Designing a minibinder against a RimJ/RimL family N-acetyltransferase

Our target was a RimJ/RimL family protein N-acetyltransferase from Humitalea rosea. The site consisted of a largely hydrophobic strand, the loop following it, and flanking helices bearing several charged side chains.

The target sequence was: MTPQVAARLASWQAPCSSRDVAARIAYMQDAAAHGRGYGLAVVEPHDMAIPCGWVSAEIPRGESNYAMLTYWIGEQYQGLGLMRRAAPRAMAEFFKVLRVPELRAAVQPDNVRSISLLESLGFSRVSAGQIWCSARQRHESCFYYGLRQA

We began with this 91-residue minibinder: MILLLPQKLIKKGGKMRKYKFKVFLVDDDIEIEVESEVPSKVDDEIIFRAAMKAARDVAEYVRKGKTKGLKEVFKESLKKYLKKLEEEKKR

Backbone model:
């Protein structure tokens, strides 16, 4: 079974199969039923069993004033600006549905692509810290970026 | 580009589940919201795949210059793809 995503890094690895996508959707539907998360699939005209990407936000347990943004885009779609085009509309929906004043994202310091994307979306660096990385089963350094609702 | 959310609506009982589908045609600045009932036995994976195909049909419909009846296009396409994908699952 696809493990439940616990890591809050903004960019994560694309799912391997439509079953992996379904598991992620089920997780987010449960979070949405409790008002703590929301996710959108990025779909293009090409006939694929999985979406081209995913963008979501989730309010961390014990928090109420911000949601953590996470996303991925399939490798064959990287460099085409798809997430840069998708994220603004998705973020507007996240602010509306989750009713938080701020979105935050955690990114590894060397993830130049994700940092560039976040800055182009209007995010600013707000702090540095540590975050649990499920893929490597350890805490790792990260930058936290923030964007307040306009 | 299409943003799609199938959202399972919690309703008590029965052979049918209710879903709400939000479809954003980002390049056309079009948003539709469609409620539809789906047999409770259909896997969420199948529903999601059918919804992606239906959203692509709506996008194509709009690309051809047609802007009326988008919710109905989505509903008809969803029904079609649910049936098709369920039959593919049988062996």
């Amino acid at each position: 079974m696809t493990p439940q995503v616990a890591a809050r890094l903004a960019s994560w690895q694309a799912p391997c199969s439509s079953r992996d996508v379904a598991a992620r959707i089920a997780y987010m539907q449960d979070a949405a039923a409790h008002g703590r998360g929301y996710g959108l699939a990025v779909v293009e005209p090409h006939d694929m069993a999985i979406p081209c990407g995913w963008v979501s936000a989730e309010i961390p347990r014990g928090e109420s004033n911000y949601a953590m943004l996470t996303y991925w885009i399939g490798e064959q779609y990287q460099g085409l600006g798809l997430m840069r085009r998708a994220a603004p509309r998705a973020m507007a929906e996240f602010f509306k549905v989750l009713r938080v004043p701020e979105l935050r994202a955690a990114v590894q310091p060397d993830n130049v692509r994700s940092i560039s994307l976040l800055e182009s979306l209007g995010f600013s660096r707000v702090s540095a810290g540590q975050i649990w990385c499920s893929a490597r089963q350890r805490h790792e350094s990260c930058f936290y970026y923030g964007l307040r609702q306009a | 580009m299409i943003l799609l959310l199938p959202q399972k609506l919690i309703k008590k009982g029965g052979k049918m589940r209710k879903y709400k589908f939000k479809v954003f045609l980002v390049d056309d600045d079009i948003e539709i919201e469609v409620e539809s009932e789906v047999p409770s036995k259909v896997d969420d994976e199948i529903i999601f795949r059918a919804a992606m195909k239906a959203a692509r049909d709506v996008a194509e419909y709009v690309r051809k210059g047609k802007t009326k009846g988008l919710k109905e296009v989505f509903k008809e396409s969803l029904k079609k793809y649910l049936k098709k994908l369920e039959e593919e699952k049988k062996r």

Every structure and outcome here was a model's prediction, untested by experiment. Each candidate was built on the reference, meaning the best design so far, and compared with it. Throughout, replaced residues are the binder's, and the residues they touch are the target's.

1. The first candidate combined Ile10→Trp, Glu45→Ser and Met52→Ile. Ile10 had no steady contact, Glu45 hydrogen-bonded to Ser18, and Met52 lay against Val43, Ile50 and Pro51. Once these replacements were made, the predicted interaction was preserved, and the starting design remained the reference. Trp10 and Ser45 made no lasting contact, and Ile52 kept only Val43. The contacts did not explain why these losses were tolerated.

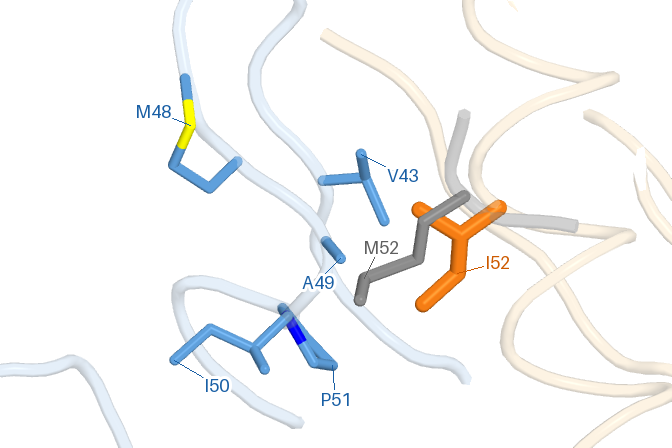
Met52→Ile beside the target's Val43, Ile50 and Pro51, with the old side chain gray, the new one orange and target residues blue. The close-ups each come from a single predicted structure, whose polar contacts are dashed; the text follows the consensus of the predictions, so the two can differ.

2. Next came Leu3→Phe and Asp27→Tyr. Leu3 sat in a pocket formed by Leu40, Val42, Arg89 and Ala90, while Asp27 made a salt bridge with Arg85. With this pair, the modelled complex seemed more loosely bound. Phe3 only grazed the target, and Tyr27 rested on Arg85 without pairing charges. Either loss could have been responsible.

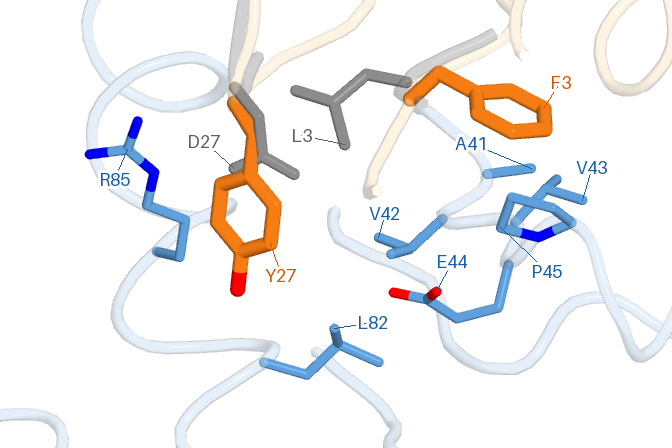
Leu3→Phe and Asp27→Tyr near the target's Ala41, Val42 and Arg85.

3. Leu3→Tyr and Asp27→Glu revisited that pocket and salt bridge, while Phe24→Lys replaced a ring lying on Leu40, Arg89 and Glu93. Introduced into the binder, they gave a predicted affinity that was severely compromised. No reliable bound arrangement emerged, perhaps because two hydrophobic contacts around Leu40 were disturbed together.

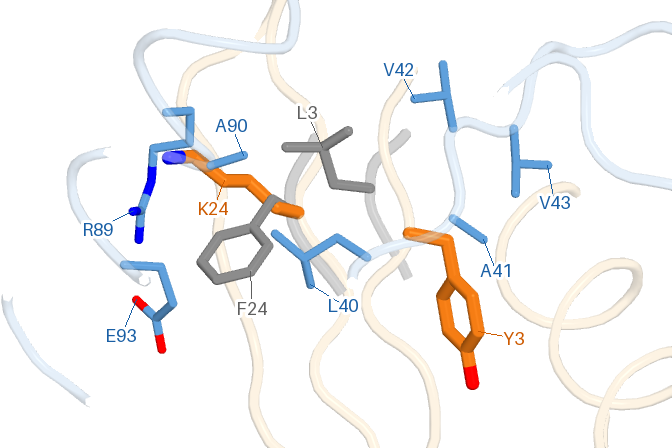
Leu3→Tyr and Phe24→Lys, laid onto the reference's pose, near the target's Leu40, Val42 and Arg89.

4. We then had Lys8→Gln, Phe48→Leu and Arg56→Lys. Lys8 brushed Gln29, Phe48 covered Val21, Ile25, Ala41 and Pro51, and Arg56 touched Val43 and Pro45 while hydrogen-bonding to the target's loop backbone. Think of this set as a predicted upgrade to binding; it became the reference. Gln8 still brushed Gln29, Leu48 kept every partner but Ala41, and Lys56 touched only Pro45. Smaller side chains may have seated the binder's helix more comfortably, though the contacts showed no obvious gain.

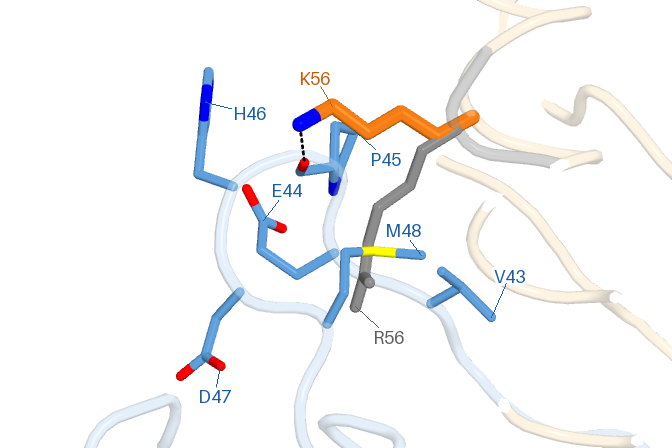
Arg56→Lys beside the target's Val43, Glu44, Pro45 and His46.

5. Ile2→Trp and Leu4→Ile changed residues whose backbones hydrogen-bonded to Val43 and Ala41, respectively. Predicted affinity for this variant went down. Both bonds survived and Trp2 reached Pro45 and Met48, but the binder's Lys56 lost Pro45 and its Glu45 lost the bond to Ser18. The bulky indole may have displaced a useful contact.

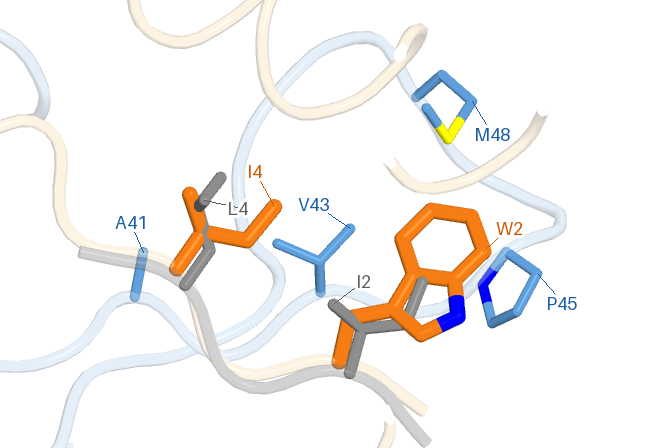
Ile2→Trp and Leu4→Ile near the target's Ala41, Val43, Pro45 and Met48.

6. Ile2→Asp and Lys56→His replaced side chains resting on Val43 and Pro45, respectively. With these in place, computed binding was weaker than for the reference. His56 touched Pro45 and Met48, while Asp2 kept only the backbone bond. A carboxylate probably made a poor neighbor for hydrophobic Val43.

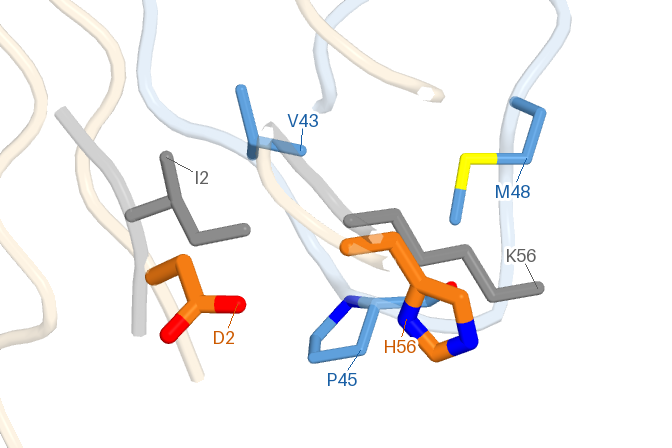
Lys56→His and Ile2→Asp beside the target's Val43, Pro45 and Met48.

7. Val26→Thr altered a contact with Arg89, and Met52→Leu altered the side chain spanning Val43, Ile50 and Pro51. Once both were made, the predicted interaction was badly undermined. Thr26 scarcely reached Arg89, Leu52 held only Val43, and the binder's Leu3 and Leu48 lost Ala90 and Pro51, respectively. Isoleucine had shed the same contacts at position 52 in the first candidate without a net penalty, so the combined losses seemed the likelier cause.

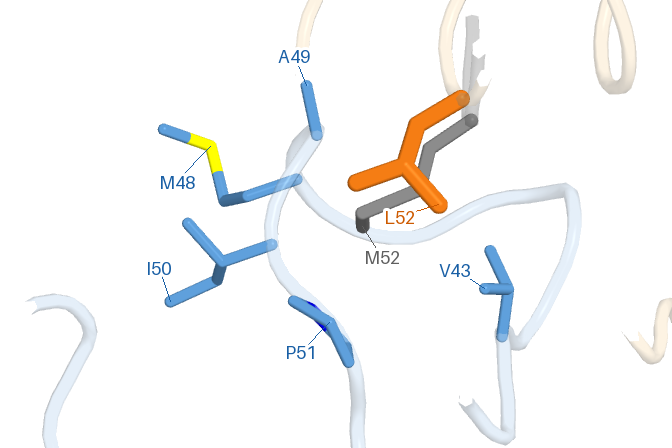
Met52→Leu near the target's Val43, Ile50 and Pro51.

8. Leu3→Trp, Leu5→Tyr and Phe24→Glu changed the pocket leucine, a leucine against Tyr38, and the ring over Leu40, Arg89 and Glu93. With these three, the modelled complex seemed far more loosely bound. The binder could not be placed with confidence. Tryptophan may have overfilled the pocket, and glutamate may have been repelled by Glu93.

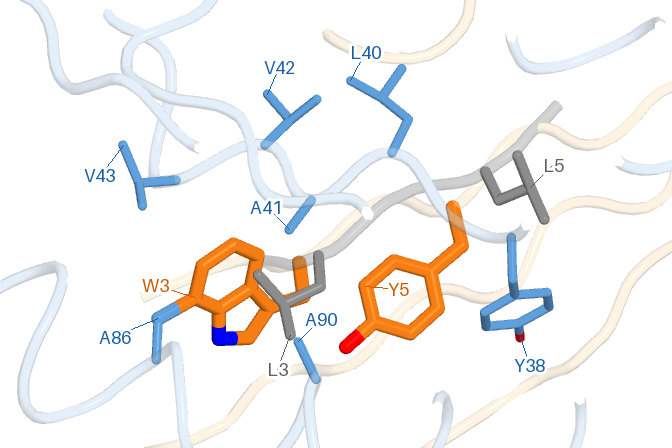
Leu3→Trp and Leu5→Tyr near the target's Tyr38, Leu40, Val42 and Ala90.

9. Leu4→Phe came with Glu45→Asp. Leu4 paired with the backbone of Ala41, and Glu45 hydrogen-bonded to Ser18. Introduced together, the replacements gave a compromised predicted affinity. Phe4 kept its backbone bond, but Asp45, probably too short, only skimmed Ser18, and the binder's Leu48 lost Pro51. The first candidate had tolerated losing the Ser18 bond, so that alone was an incomplete explanation.

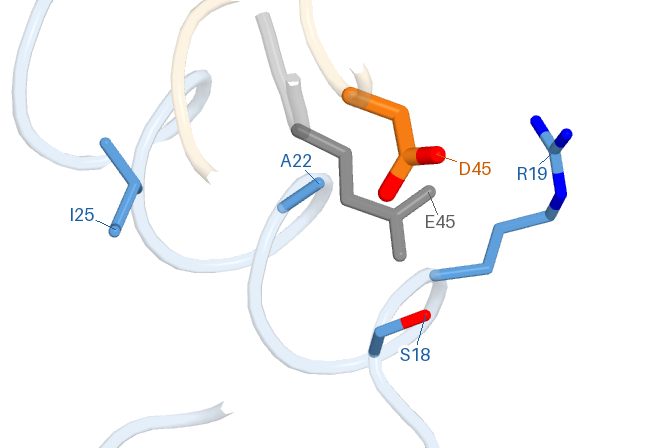
Glu45→Asp beside the target's Ser18, Arg19 and Ala22.

10. Asp44→Gly, Arg49→Tyr and Met52→Phe all fell in the binder's helix. Asp44 brushed Gln29, Arg49 brushed Ala49, and Met52 spanned Val43, Ile50 and Pro51. This amounted to a large predicted downgrade to binding. Both new rings reached Ala49, but neither Phe52 nor the binder's Leu48 held Pro51. The rigid rings may have fitted the target's loop poorly, and glycine may have destabilized the helix.

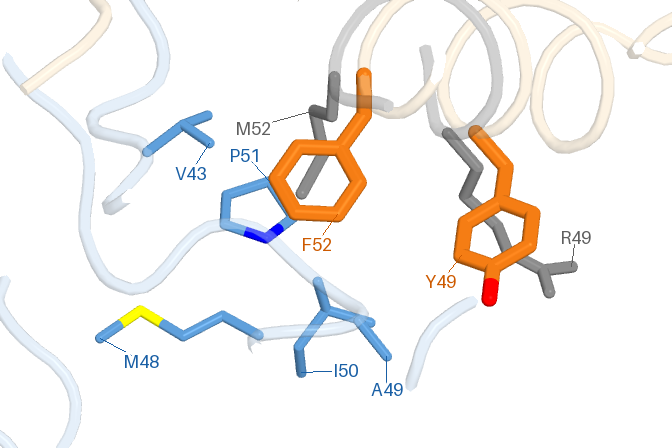
Met52→Phe and Arg49→Tyr near the target's Val43, Ala49, Ile50 and Pro51.

11. Phe24→Gln replaced the ring on Leu40, Arg89 and Glu93, while Lys53→Arg changed a residue with no steady contact in the reference. Predicted affinity went down. Arg53 found no partner, Gln24 hardly met the target, and the binder's Leu3 lost Leu40 and Ala90. The salt bridge from its Glu31 to Arg89 also disappeared, suggesting that the ring had supported neighboring contacts.

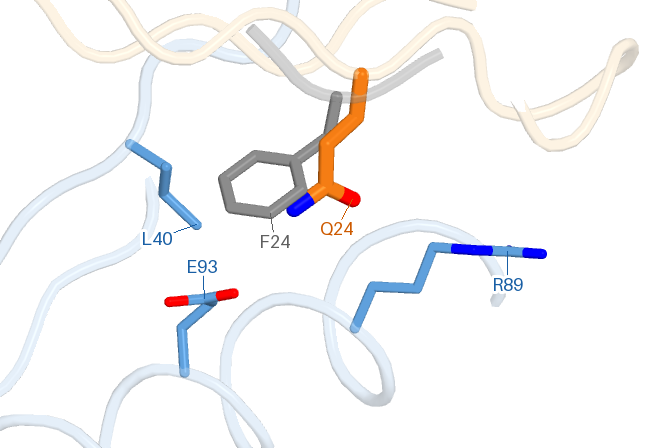
Phe24→Gln beside the target's Leu40, Arg89 and Glu93.

12. Leu3→Ala and Leu4→Gln changed the pocket residue and its neighbor, which paired with Ala41. With these in place, computed binding was much weaker than for the reference. Ala3 took over the Ala41 bond, the binder's Met1 paired with Val43, and Gln4 hydrogen-bonded to Tyr38. The strand had apparently slipped by one residue, leaving the pocket without a leucine.

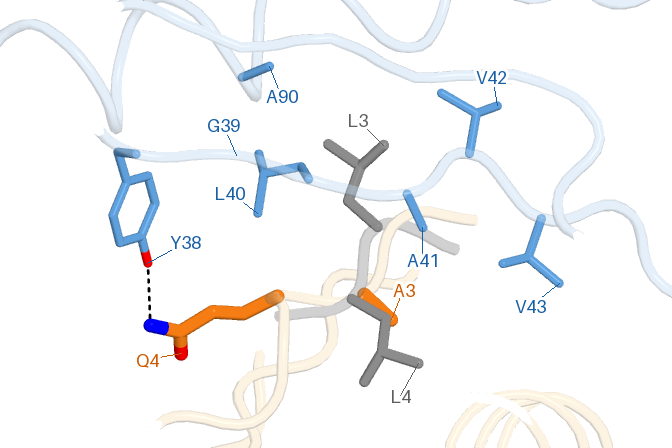
Leu3→Ala and Leu4→Gln along the target's Tyr38, Leu40, Ala41 and Val43.

13. Ile2→Leu, Glu45→Thr and Leu48→Tyr followed. Ile2 leaned on Val43, Glu45 bonded to Ser18, and Leu48 touched Val21, Ile25 and Pro51. Once these were made, the predicted interaction was undermined. Leu2 retained just its backbone bond, Thr45 grazed Ala22, and Tyr48 kept only Ile25. Thinner packing at all three positions was a plausible cause.

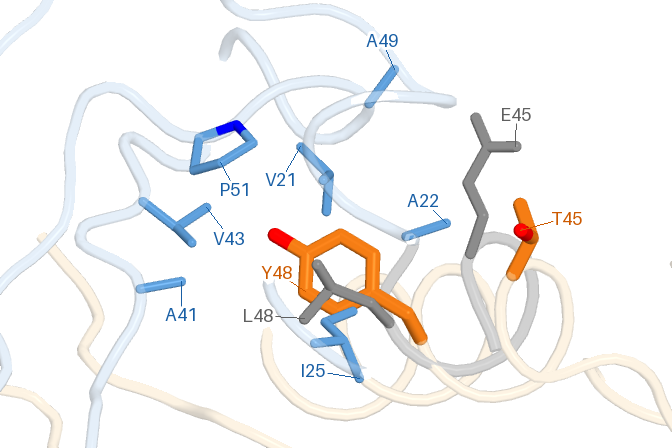
Leu48→Tyr and Glu45→Thr near the target's Val21, Ala22, Ile25 and Pro51.

14. Gln7→Met and Lys53→Phe replaced a glutamine that brushed Ala32 and a lysine without a steady partner. With this pair, the modelled complex seemed more tightly bound, and the candidate became the reference. Met7 lay against Ile25 and hydrogen-bonded through its backbone to Gln29, while Phe53 met Met48. Covering more hydrophobic surface probably helped, though neither replacement was tried alone.

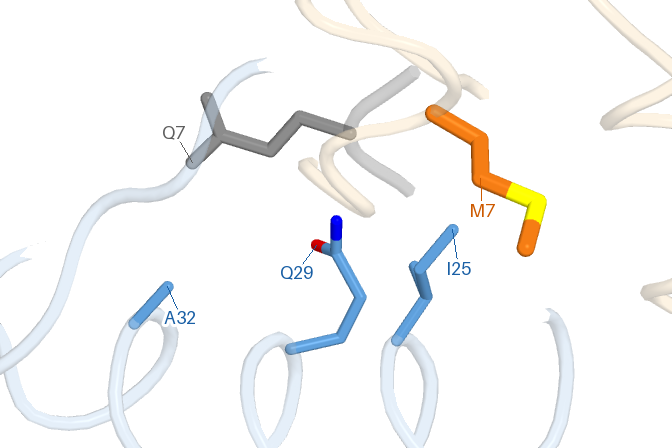
Gln7→Met beside the target's Ile25, Gln29 and Ala32.

15. Leu4→Arg, Asp27→Ala and Arg49→Tyr came together. Leu4 paired with Ala41 and touched Val43, Asp27 bridged to Arg85, and Arg49 skimmed Met48 and Ala49. Introduced into the binder, they severely compromised predicted affinity. No dependable placement was found. Putting a charge against the hydrophobic strand while removing a salt bridge may have been too costly.

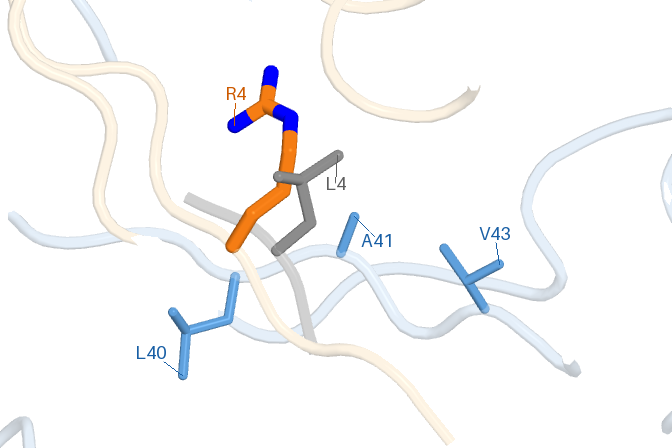
Leu4→Arg near the target's Leu40, Ala41 and Val43.

16. Leu3→Val changed the pocket residue, and Arg49→Asn changed the light contact with Met48 and Ala49. Think of these as a predicted downgrade to binding. The binder shifted: Val3 paired with the backbone of Val43, its neighbor Leu4 reached Leu40, and Asn49 held no steady contact. The binder's Met1 left Leu82, Arg85 and Ala86, and the new contacts apparently failed to compensate.

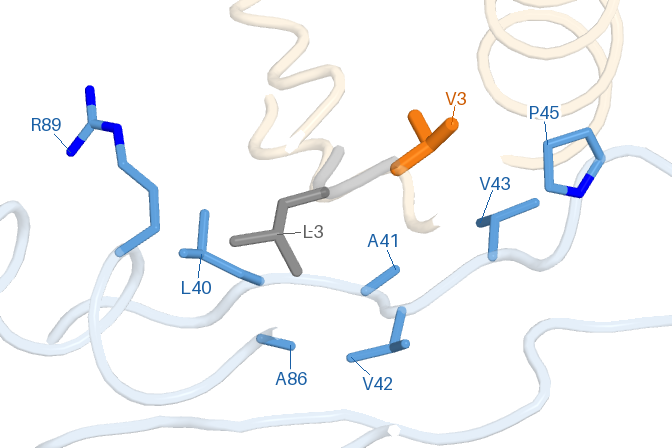
Leu3→Val near the target's Leu40, Val42, Val43 and Arg89.

17. Ile2→Asp and Leu4→Arg replaced the residues paired with Val43 and Ala41. Predicted affinity went sharply down, and the binder's position became uncertain. Each replacement had appeared in an earlier losing candidate, supporting the inference that charge suited these positions poorly.

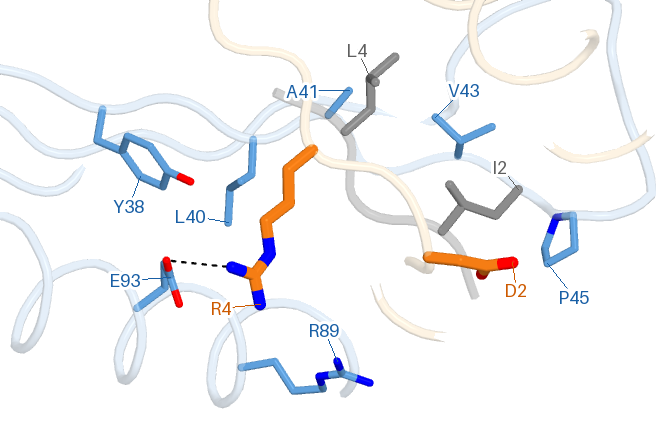
Leu4→Arg and Ile2→Asp near the target's Leu40, Ala41 and Val43.

18. Leu3→Ile changed the pocket residue, and Pro6→Arg replaced a proline touching Ile25 and Trp54. With these in place, computed binding was stronger than for the reference, and both were kept. Ile3 paired with Val43, the binder's Leu4 filled the pocket, its Leu5 paired with Ala41, and Arg6 lay along Tyr38 and Leu40. The strand had thus moved by one residue while still supplying a pocket leucine. Valine at position 3 had accompanied a similar shift without benefit, so replacing proline may have helped the strand settle, although the two effects were not separated.

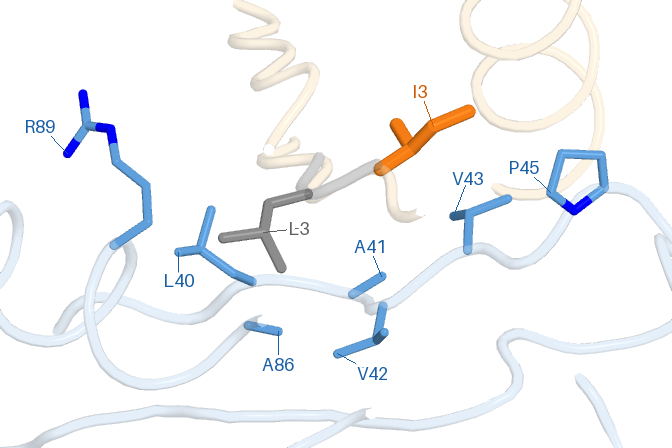
Leu3→Ile near the target's Leu40, Val42, Val43 and Arg89.

That last candidate was the best overall, with a confidently modelled interface and predicted binding far better than at the start. It carried Leu3→Ile, Pro6→Arg, Gln7→Met, Lys8→Gln, Phe48→Leu, Lys53→Phe and Arg56→Lys.

Its sequence was: MIILLRMQLIKKGGKMRKYKFKVFLVDDDIEIEVESEVPSKVDDEIILRAAMFAAKDVAEYVRKGKTKGLKEVFKESLKKYLKKLEEEKKR

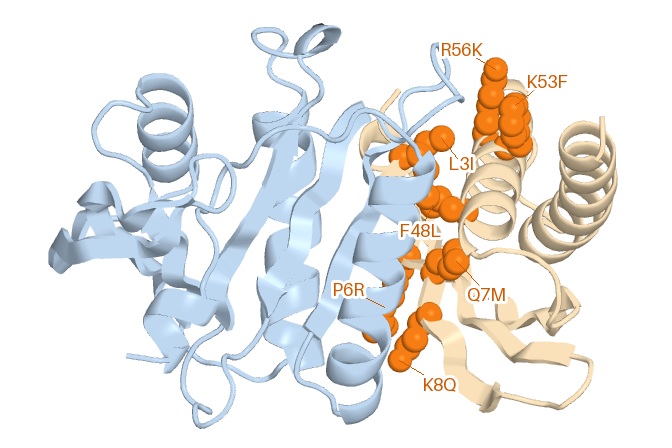
The whole final complex, with the target pale blue, the binder pale orange and side chains that differ from the start as orange spheres.

So what did this target want? The predictions favored a binder strand paired with the backbone of the target's Ala41 and Val43, with aliphatic side chains at positions 2 to 5. They favored leucine in the pocket of Leu40, Val42, Arg89 and Ala90, supplied by position 3 or 4 according to the strand's alignment. Nearby, the best design kept the Phe24 ring over Leu40, laid Arg6 along Tyr38, and retained salt bridges from its Lys22, Asp27 and Glu31 to Glu93, Arg85 and Arg89.

On the binder's helix, the predictions favored Leu48 against Val21, Ile25 and Pro51, flexible Met52 across Val43 and the loop, and Phe53 on Met48, which arrived together with Met7 in the strand. With the caution that replacements always came in groups, they argued against charges at binder positions 2 and 4, aromatic rings or alanine at 3, polar side chains at 24, and changes that pulled the helix off the target's Pro51.